The target was Cas2, a bacterial CRISPR-associated endoribonuclease. The site was a helical face rich in lysine and arginine, together with neighbouring strand and loop residues.

Target sequence: MTFYLVSYDIPDTKRRTKLARILKDYGDRVQYSVFECILDNKLLDKMVKRIHKIAKDEADSIRIYPLCANCEKIINVIGKGEISSDKEVYIV

Starting minibinder, 92 residues: MSADELLDKAASIIEKVVKGTLLSEFGISEKDYNEYADMMLEFVLDTGANVSDEQIDRLASFLAEHSKGVSVETLRKLNRKTRDDIKKAKNQ

Backbone model:
Amino acid sequence: MTFYLVSYDIPDTKRRTKLARILKDYGDRVQYSVFECILDNKLLDKMVKRIHKIAKDEADSIRIYPLCANCEKIINVIGKGEISSDKEVYIV
Amino acid sequence: MSADELLDKAASIIEKVVKGTLLSEFGISEKDYNEYADMMLEFVLDTGANVSDEQIDRLASFLAEHSKGVSVETLRKLNRKTRDDIKKAKNQ
Repeated sequence: MTFYLVSYDIPDTKRRTKLARILKDYGDRVQYSVFECILDNKLLDKMVKRIHKIAKDEADSIRIYPLCANCEKIINVIGKGEISSDKEVYIV
Repeated sequence: MSADELLDKAASIIEKVVKGTLLSEFGISEKDYNEYADMMLEFVLDTGANVSDEQIDRLASFLAEHSKGVSVETLRKLNRKTRDDIKKAKNQ
């Protein structure tokens, strides 16, 4: 499982909404155009394939940044929001 | 109707009927229009075009904060008509 930051800039409203709905299946929206996704290689491949079906290479910009575990631990959040965690249920 | 078909119809109605009024008449920036459109489409898809009066009010409040002197009631009326048009299009 690797932590991914997904940021996008999509001018078309239909494609932007379709992308957001895809990303909701894989992670959490943390800002207007930013999602945090915790994925293994198989889930990442599935997500990227779905993104490619809707993206227009000449118009859309989608960036997927992997964070190593040590970098993830030191994310600084200023203001509202929480850092996404693995979707596994935590029994405390 | 599939979520993709509903998205296509709703996005078309917003672009054709609503965008011009918001940008040209109410002075909404293109950035703020895109945020409005994304919120409205997300509400439409989440509810199957049965956007609640509370969601209508949230959309109107957002637009009022980003317009110059347009009343919340005018914006509420616009959002209710848009919801009705989308719901009508869904049933066709």

Every structure and binding outcome here was computed rather than measured. Each trial changed the working design, meaning the best binder up to that point.

The first trial was p.Asn34Leu/p.Leu41His, in the binder's second helix. Asn34 lay against target Arg16 and made a backbone hydrogen bond to Tyr32, while Leu41 rested on target Thr17. The variant was predicted to perform worse than the starting design. It found no reliable pose, so neither change could be singled out.

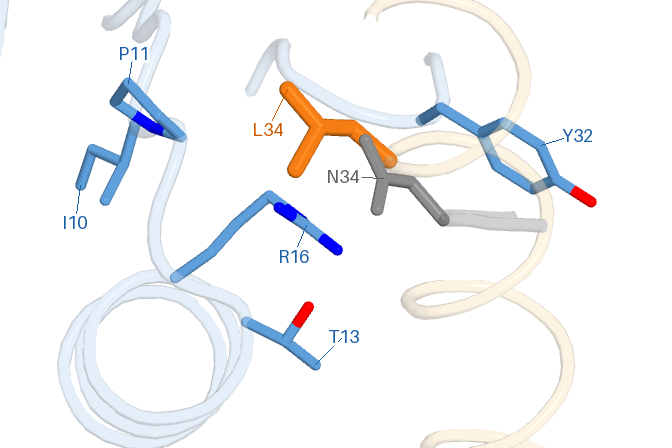
The p.Asn34Leu change near target Arg16 and Tyr32, with the old side chain gray, the new one orange and target residues blue. Throughout, dashed lines are the polar contacts of just the one model drawn; the description keeps to bonds found in a majority of the models.

Next came p.Leu7Phe/p.Asp8Glu/p.Glu42Ile/p.Ala49Gly. In the first helix, Leu7 met target Thr17 and Lys18, and Asp8 grazed target Lys14 and Lys18. Glu42 formed salt bridges with target Lys24 and Arg29; loop residue Ala49 had no lasting partner. The prediction was a loss of affinity. Placement was uncertain, but removing an acid from between basic residues was a plausible cost.

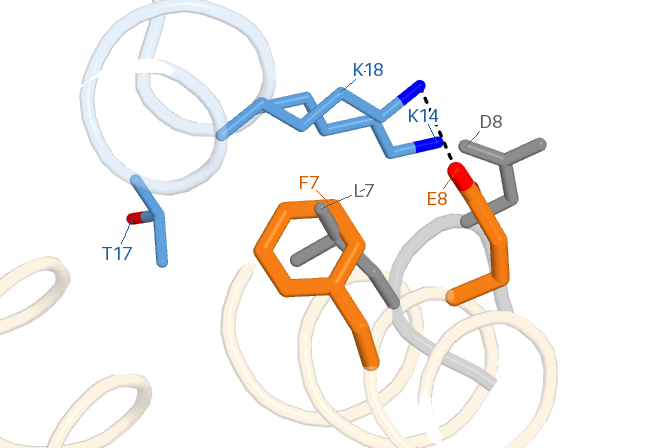
The p.Leu7Phe/p.Asp8Glu changes beside target Lys14, Thr17 and Lys18.

In p.Asn34Arg/p.Asp38Tyr, both original residues touched target Arg16 and Tyr32, Asp38 through a salt bridge and a hydrogen bond respectively. Compared with the working design, this produced looser predicted binding. No clear pose emerged, perhaps because the binder lost an acid and gained a positive charge beside target Arg16.

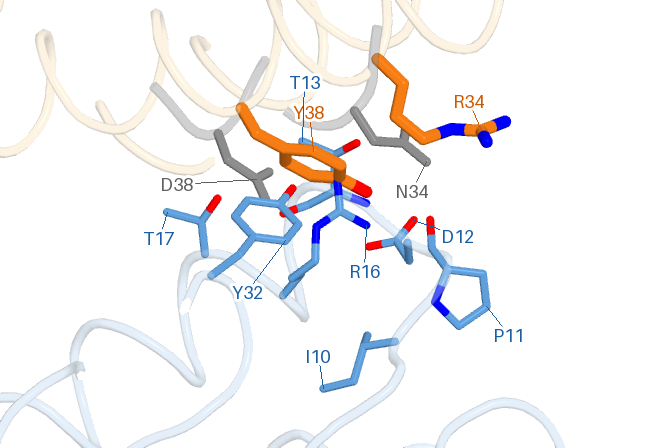
The p.Asn34Arg/p.Asp38Tyr changes laid onto the earlier pose, near target Arg16 and Tyr32.

The p.Ala3Glu/p.Ala11Gln trial altered the first helix, where Ala3 had no steady partner and Ala11 sat against target Lys14. Binding was expected to improve, and both changes were kept. Gln11 hydrogen-bonded to target Asp12 and the Lys14 backbone, and binder Asp4 gained salt bridges to target Lys14 and Lys18. Glu3 made no stable contact, though its charge may have suited this basic face.

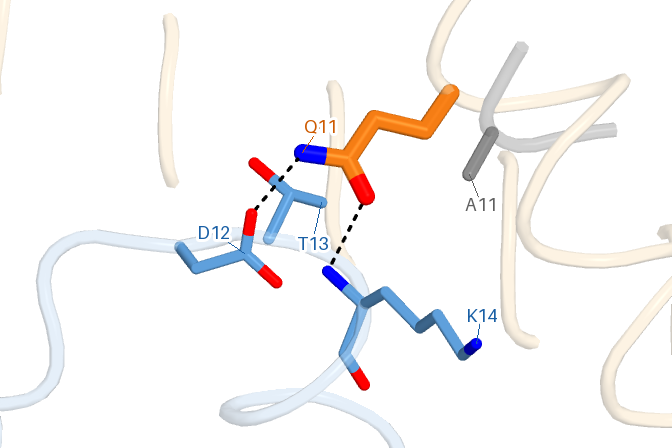
The p.Ala11Gln change beside target Asp12, Thr13 and Lys14.

Then came p.Asp8Leu/p.Glu42Arg, replacing acids now paired with target Lys14 and Lys24 respectively. The variant was predicted to perform far worse than the working design. It could not be placed reliably; probably both salt bridges were lost and the target's basic residues repelled the new arginine.

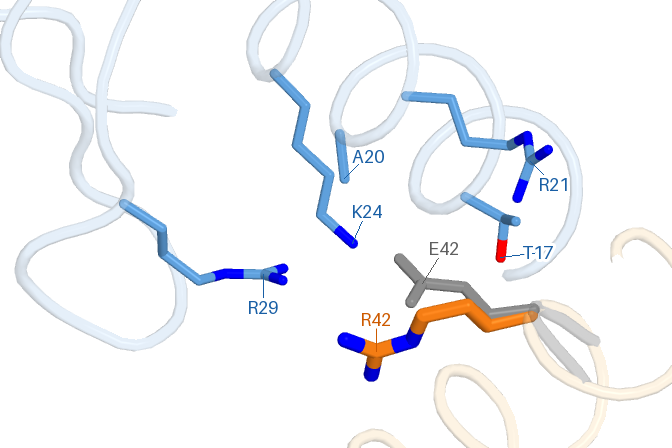
The p.Glu42Arg change laid onto the earlier pose, facing target Arg21, Lys24 and Arg29.

Before p.Asp4Val/p.Glu35Met, Asp4 bridged target Lys14 and Lys18, and Glu35 lay on target Tyr32 with a backbone hydrogen bond. The computed outcome was lower affinity. Met35 still touched the tyrosine, but Val4 only brushed target Lys18, and binder Gln11 lost its hydrogen bonds. New salt bridges elsewhere apparently did not compensate.

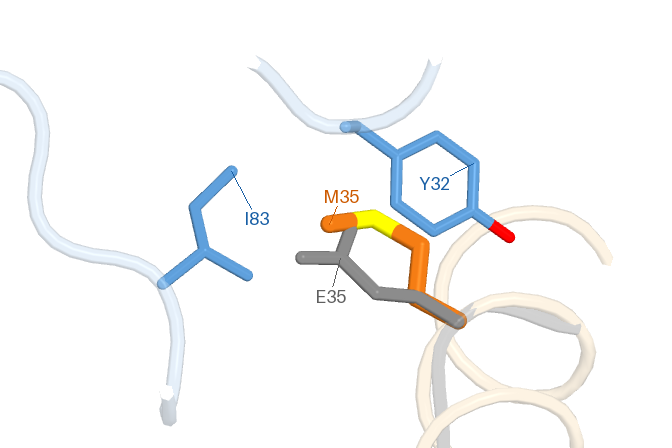
The p.Glu35Met change near target Tyr32 and Ile83, with the old binder laid onto the new pose.

The p.Ala37Glu/p.Asp38Glu/p.Leu41His/p.Glu42Val trial reworked the second helix. Ala37 skimmed target Thr13, Asp38 held target Arg16 and Tyr32, Leu41 covered target Thr13 and Thr17, and Glu42 paired with target Lys24. Together the changes produced much looser modelled binding. With no dependable pose, the cause was unclear, although histidine at binder position 41 and loss of Glu42 had both featured in earlier setbacks.

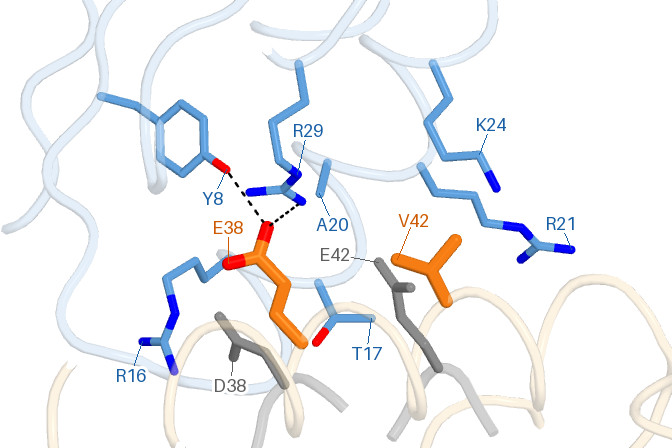
The p.Asp38Glu/p.Glu42Val changes near target Arg16, Lys24 and Arg29.

With p.Glu35Val/p.Asp38Ala/p.Leu41Asn/p.Leu45Ala, the contacts at stake were to target Tyr32, Arg16, Thr13 and Thr17, plus the packing of binder Leu45 against target Arg21. Binding was expected to be greatly diminished. The binder did not settle into a pose, plausibly because too much charge and packing surface had been stripped from one helix.

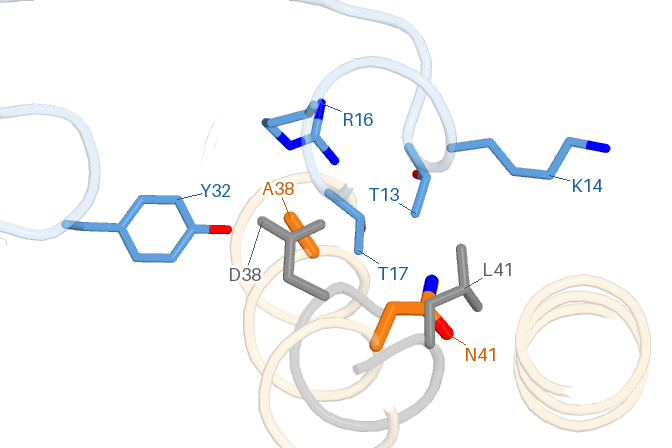
The p.Asp38Ala/p.Leu41Asn changes near target Thr13, Arg16, Thr17 and Tyr32.

The next trial, p.Glu35Ile/p.Asp38Glu, again replaced the residues contacting target Tyr32 and Arg16. This variant was predicted to perform better, and it became the working design. Ile35 lay against the tyrosine ring, while Glu38 formed salt bridges with both target Arg16 and Arg29. Glutamate's extra methylene probably supplied the reach, though the isoleucine may also have contributed.

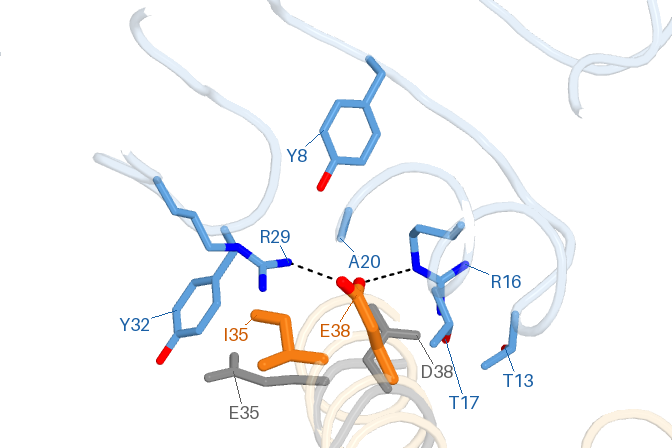
The p.Glu35Ile/p.Asp38Glu changes among target Arg16, Arg29 and Tyr32.

In p.Ile35His/p.Leu41Gly, the outgoing isoleucine touched target Tyr32, and the leucine target Thr13 and Thr17. The prediction was a drop in affinity. His35 met target Arg29 and Tyr32, but Gly41 hardly reached target Thr17. Glycine offers no side chain and tends to weaken helices, either of which could have mattered.

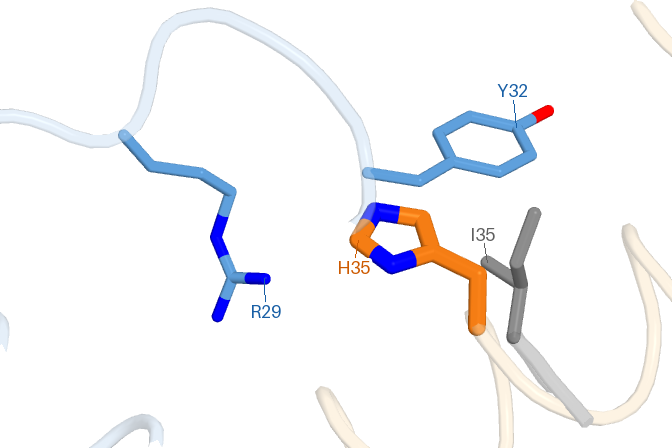
The p.Ile35His change beside target Arg29 and Tyr32.

Then came p.Leu7Arg/p.Lys19Glu/p.Glu38Met/p.Glu42Phe. Leu7 lay along target Lys14 and Lys18, Lys19 had no regular partner, Glu38 bridged target Arg16 and Arg29, and Glu42 now paired with target Arg21 and Lys24. Relative to the working design, this gave far looser predicted binding. No convincing pose remained, as might follow from removing paired acids and putting arginine among lysines.

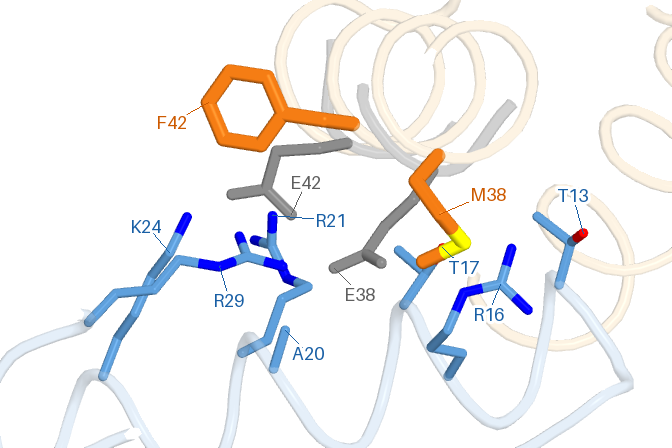
The p.Glu38Met/p.Glu42Phe changes laid onto the earlier pose, near target Arg16, Arg21, Lys24 and Arg29.

The p.Gln11Ala/p.Leu41Thr trial replaced the glutamine bonded to target Asp12 and the Lys14 backbone, along with the leucine over target Thr13 and Thr17. Binding was expected to be greatly improved, and both changes were carried forward. Ala11 sat against target Thr13, and Thr41 both touched and hydrogen-bonded to target Thr17. Elsewhere, binder Glu3 paired with target Arg21, and binder Glu38 gained a hydrogen bond to target Tyr8. Threonine's compact combination of methyl and hydroxyl may have let the helices seat better; the glutamine's hydrogen bonds were evidently dispensable in this setting.

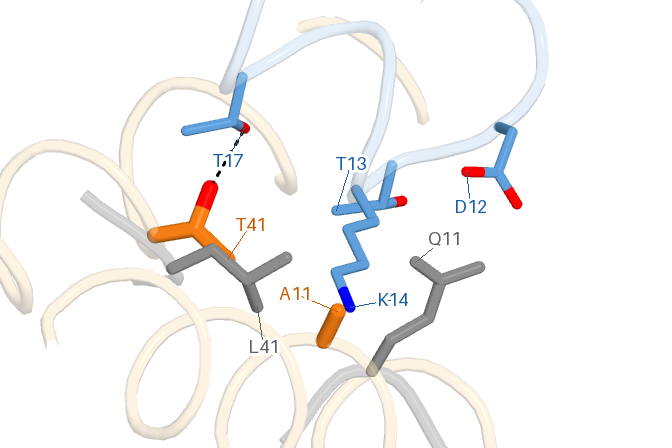
The p.Gln11Ala/p.Leu41Thr changes near target Asp12, Thr13, Lys14 and Thr17.

Before p.Glu3Lys/p.Asp4Lys/p.Met39Gln/p.Leu45Met, Glu3 and Leu45 engaged target Arg21, Asp4 bridged target Lys14 and Lys18, and Met39 touched target Tyr32. The variant was predicted to perform much worse. Its pose was unresolved, and the likeliest explanation was repulsion from lysines placed opposite the target's basic helix.

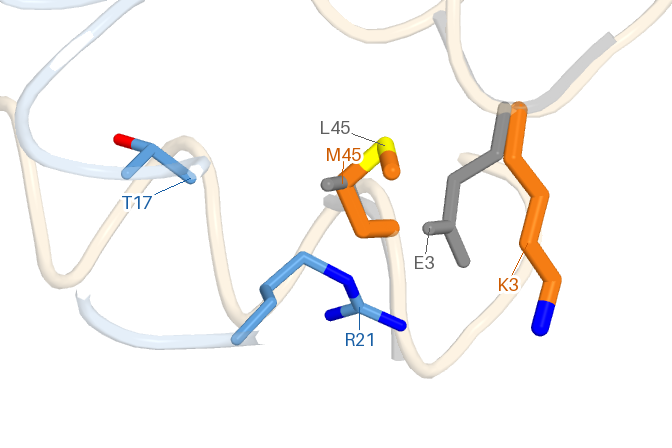
The p.Glu3Lys/p.Leu45Met changes near target Thr17 and Arg21.

Of the residues replaced in p.Glu15Asp/p.Val17Gly/p.Asn34Ser/p.Glu54Ser, only Asn34 had a steady contact, with target Arg16. The computed outcome was a gain of affinity, and all four changes entered the working design. Ser34 preserved the packing and backbone hydrogen bond to that arginine, and Asp15 hydrogen-bonded to target Thr13. That new bond may have helped, although binder Gly17 and Ser54, without stable target contacts, could have acted indirectly.

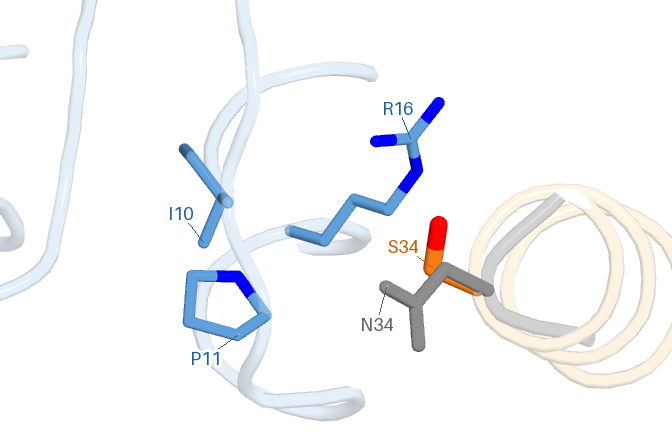
The p.Asn34Ser change beside target Ile10, Pro11 and Arg16.

Next was p.Ile35Arg/p.Glu38Asp. Ile35 rested on target Tyr32, while Glu38 engaged target Tyr8, Arg16, Ala20 and Arg29. The pair produced far looser modelled binding than the working design. The pose shifted, with Arg35 still on target Tyr32 but Asp38 holding only target Arg16. Charge alone seemed insufficient without glutamate's length, though the added arginine may have shared the blame.

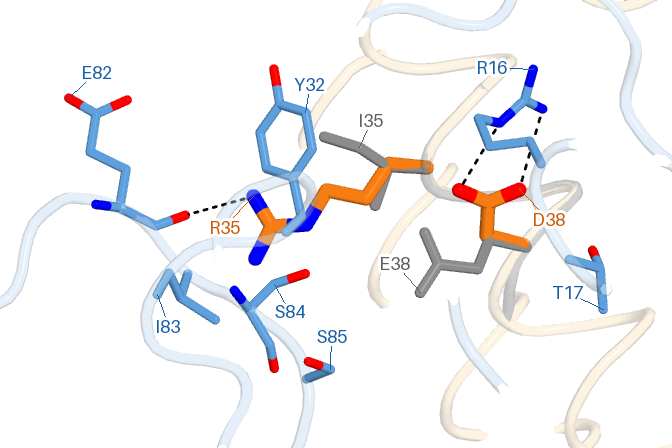
The p.Ile35Arg/p.Glu38Asp changes near target Arg16 and Tyr32, with the old binder laid onto the new pose.

In p.Asp8Glu/p.Asp15Thr/p.Met39Gln/p.Phe62Met, Asp8 had paired with target Lys14 and Asp15 with target Thr13. Phe62, from the third helix, lay against target Tyr32, which binder Met39 only grazed. Binding was expected to be diminished. Glu8 kept its salt bridge and Gln39 met the tyrosine, but Met62 scarcely reached it, Thr15 lost its partner, and binder Asp4 released target Lys14. These losses probably added up.

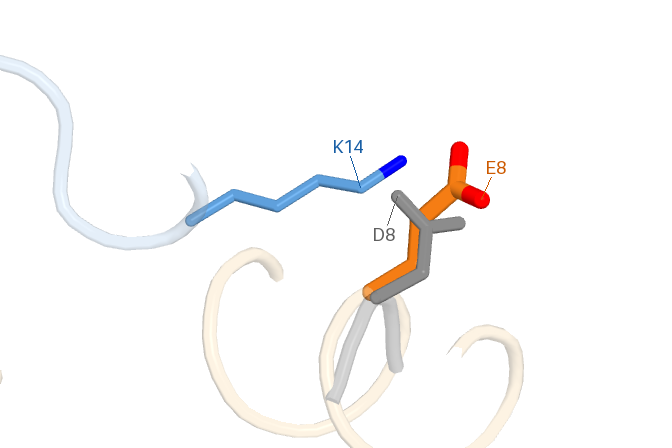
The p.Asp8Glu change beside target Lys14.

The p.Glu38Phe/p.Thr41His trial replaced the glutamate linking target Tyr8, Arg16 and Arg29, and the threonine bonded to target Thr17. The variant was predicted to perform far worse. No trustworthy pose was found; presumably the bulky rings could not reproduce those closely fitted polar contacts.

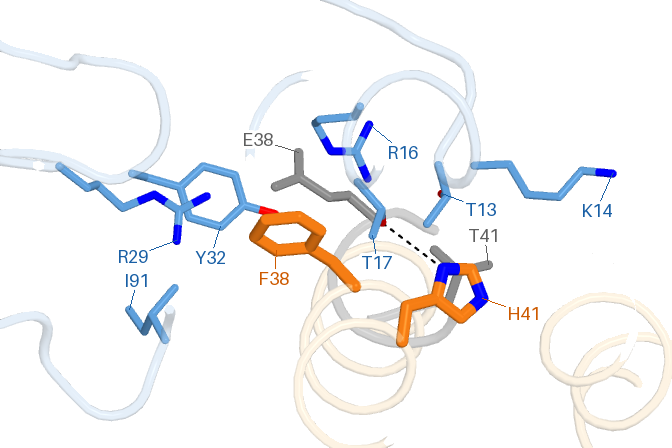
The p.Glu38Phe/p.Thr41His changes near target Arg16, Thr17 and Arg29.

The best design overall therefore carried p.Ala3Glu/p.Glu15Asp/p.Val17Gly/p.Asn34Ser/p.Glu35Ile/p.Asp38Glu/p.Leu41Thr/p.Glu54Ser. It was predicted to bind far better than the start, with a confidently modelled interface.

Final sequence: MSEDELLDKAASIIDKGVKGTLLSEFGISEKDYSIYAEMMTEFVLDTGANVSDSQIDRLASFLAEHSKGVSVETLRKLNRKTRDDIKKAKNQ

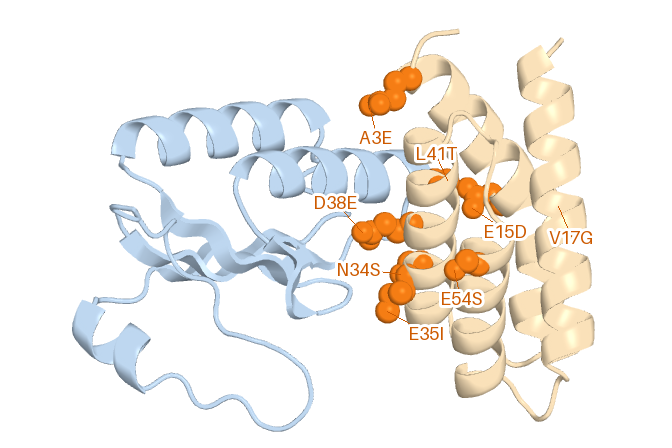
The final complex, with the target pale blue, the binder pale orange and side chains that differ from the start as orange spheres.

The predictions favored an acidic face across the binder's first two helices, although no change was tested alone. At its centre, they preferred glutamate at binder position 38, long enough to reach target Tyr8, Arg16 and Arg29, and a compact threonine at 41 against target Thr17. Around these, binder Glu3, Asp4, Asp8, Glu42 and Asp46 matched target Lys14, Lys18, Arg21, Lys24 and Arg29. Nonpolar packing came from binder Leu7, Ala11, Ala37 and Leu45 along the target helix, and from binder Ile35 and Phe62 on target Tyr32. Short polar side chains suited binder positions 15 and 34, beside target Thr13 and Arg16.

The predictions disfavored variants that brought positive charge to the interface, replaced binder Glu42, put nonpolar or aromatic residues at binder position 38, or carried histidine, asparagine or glycine at 41.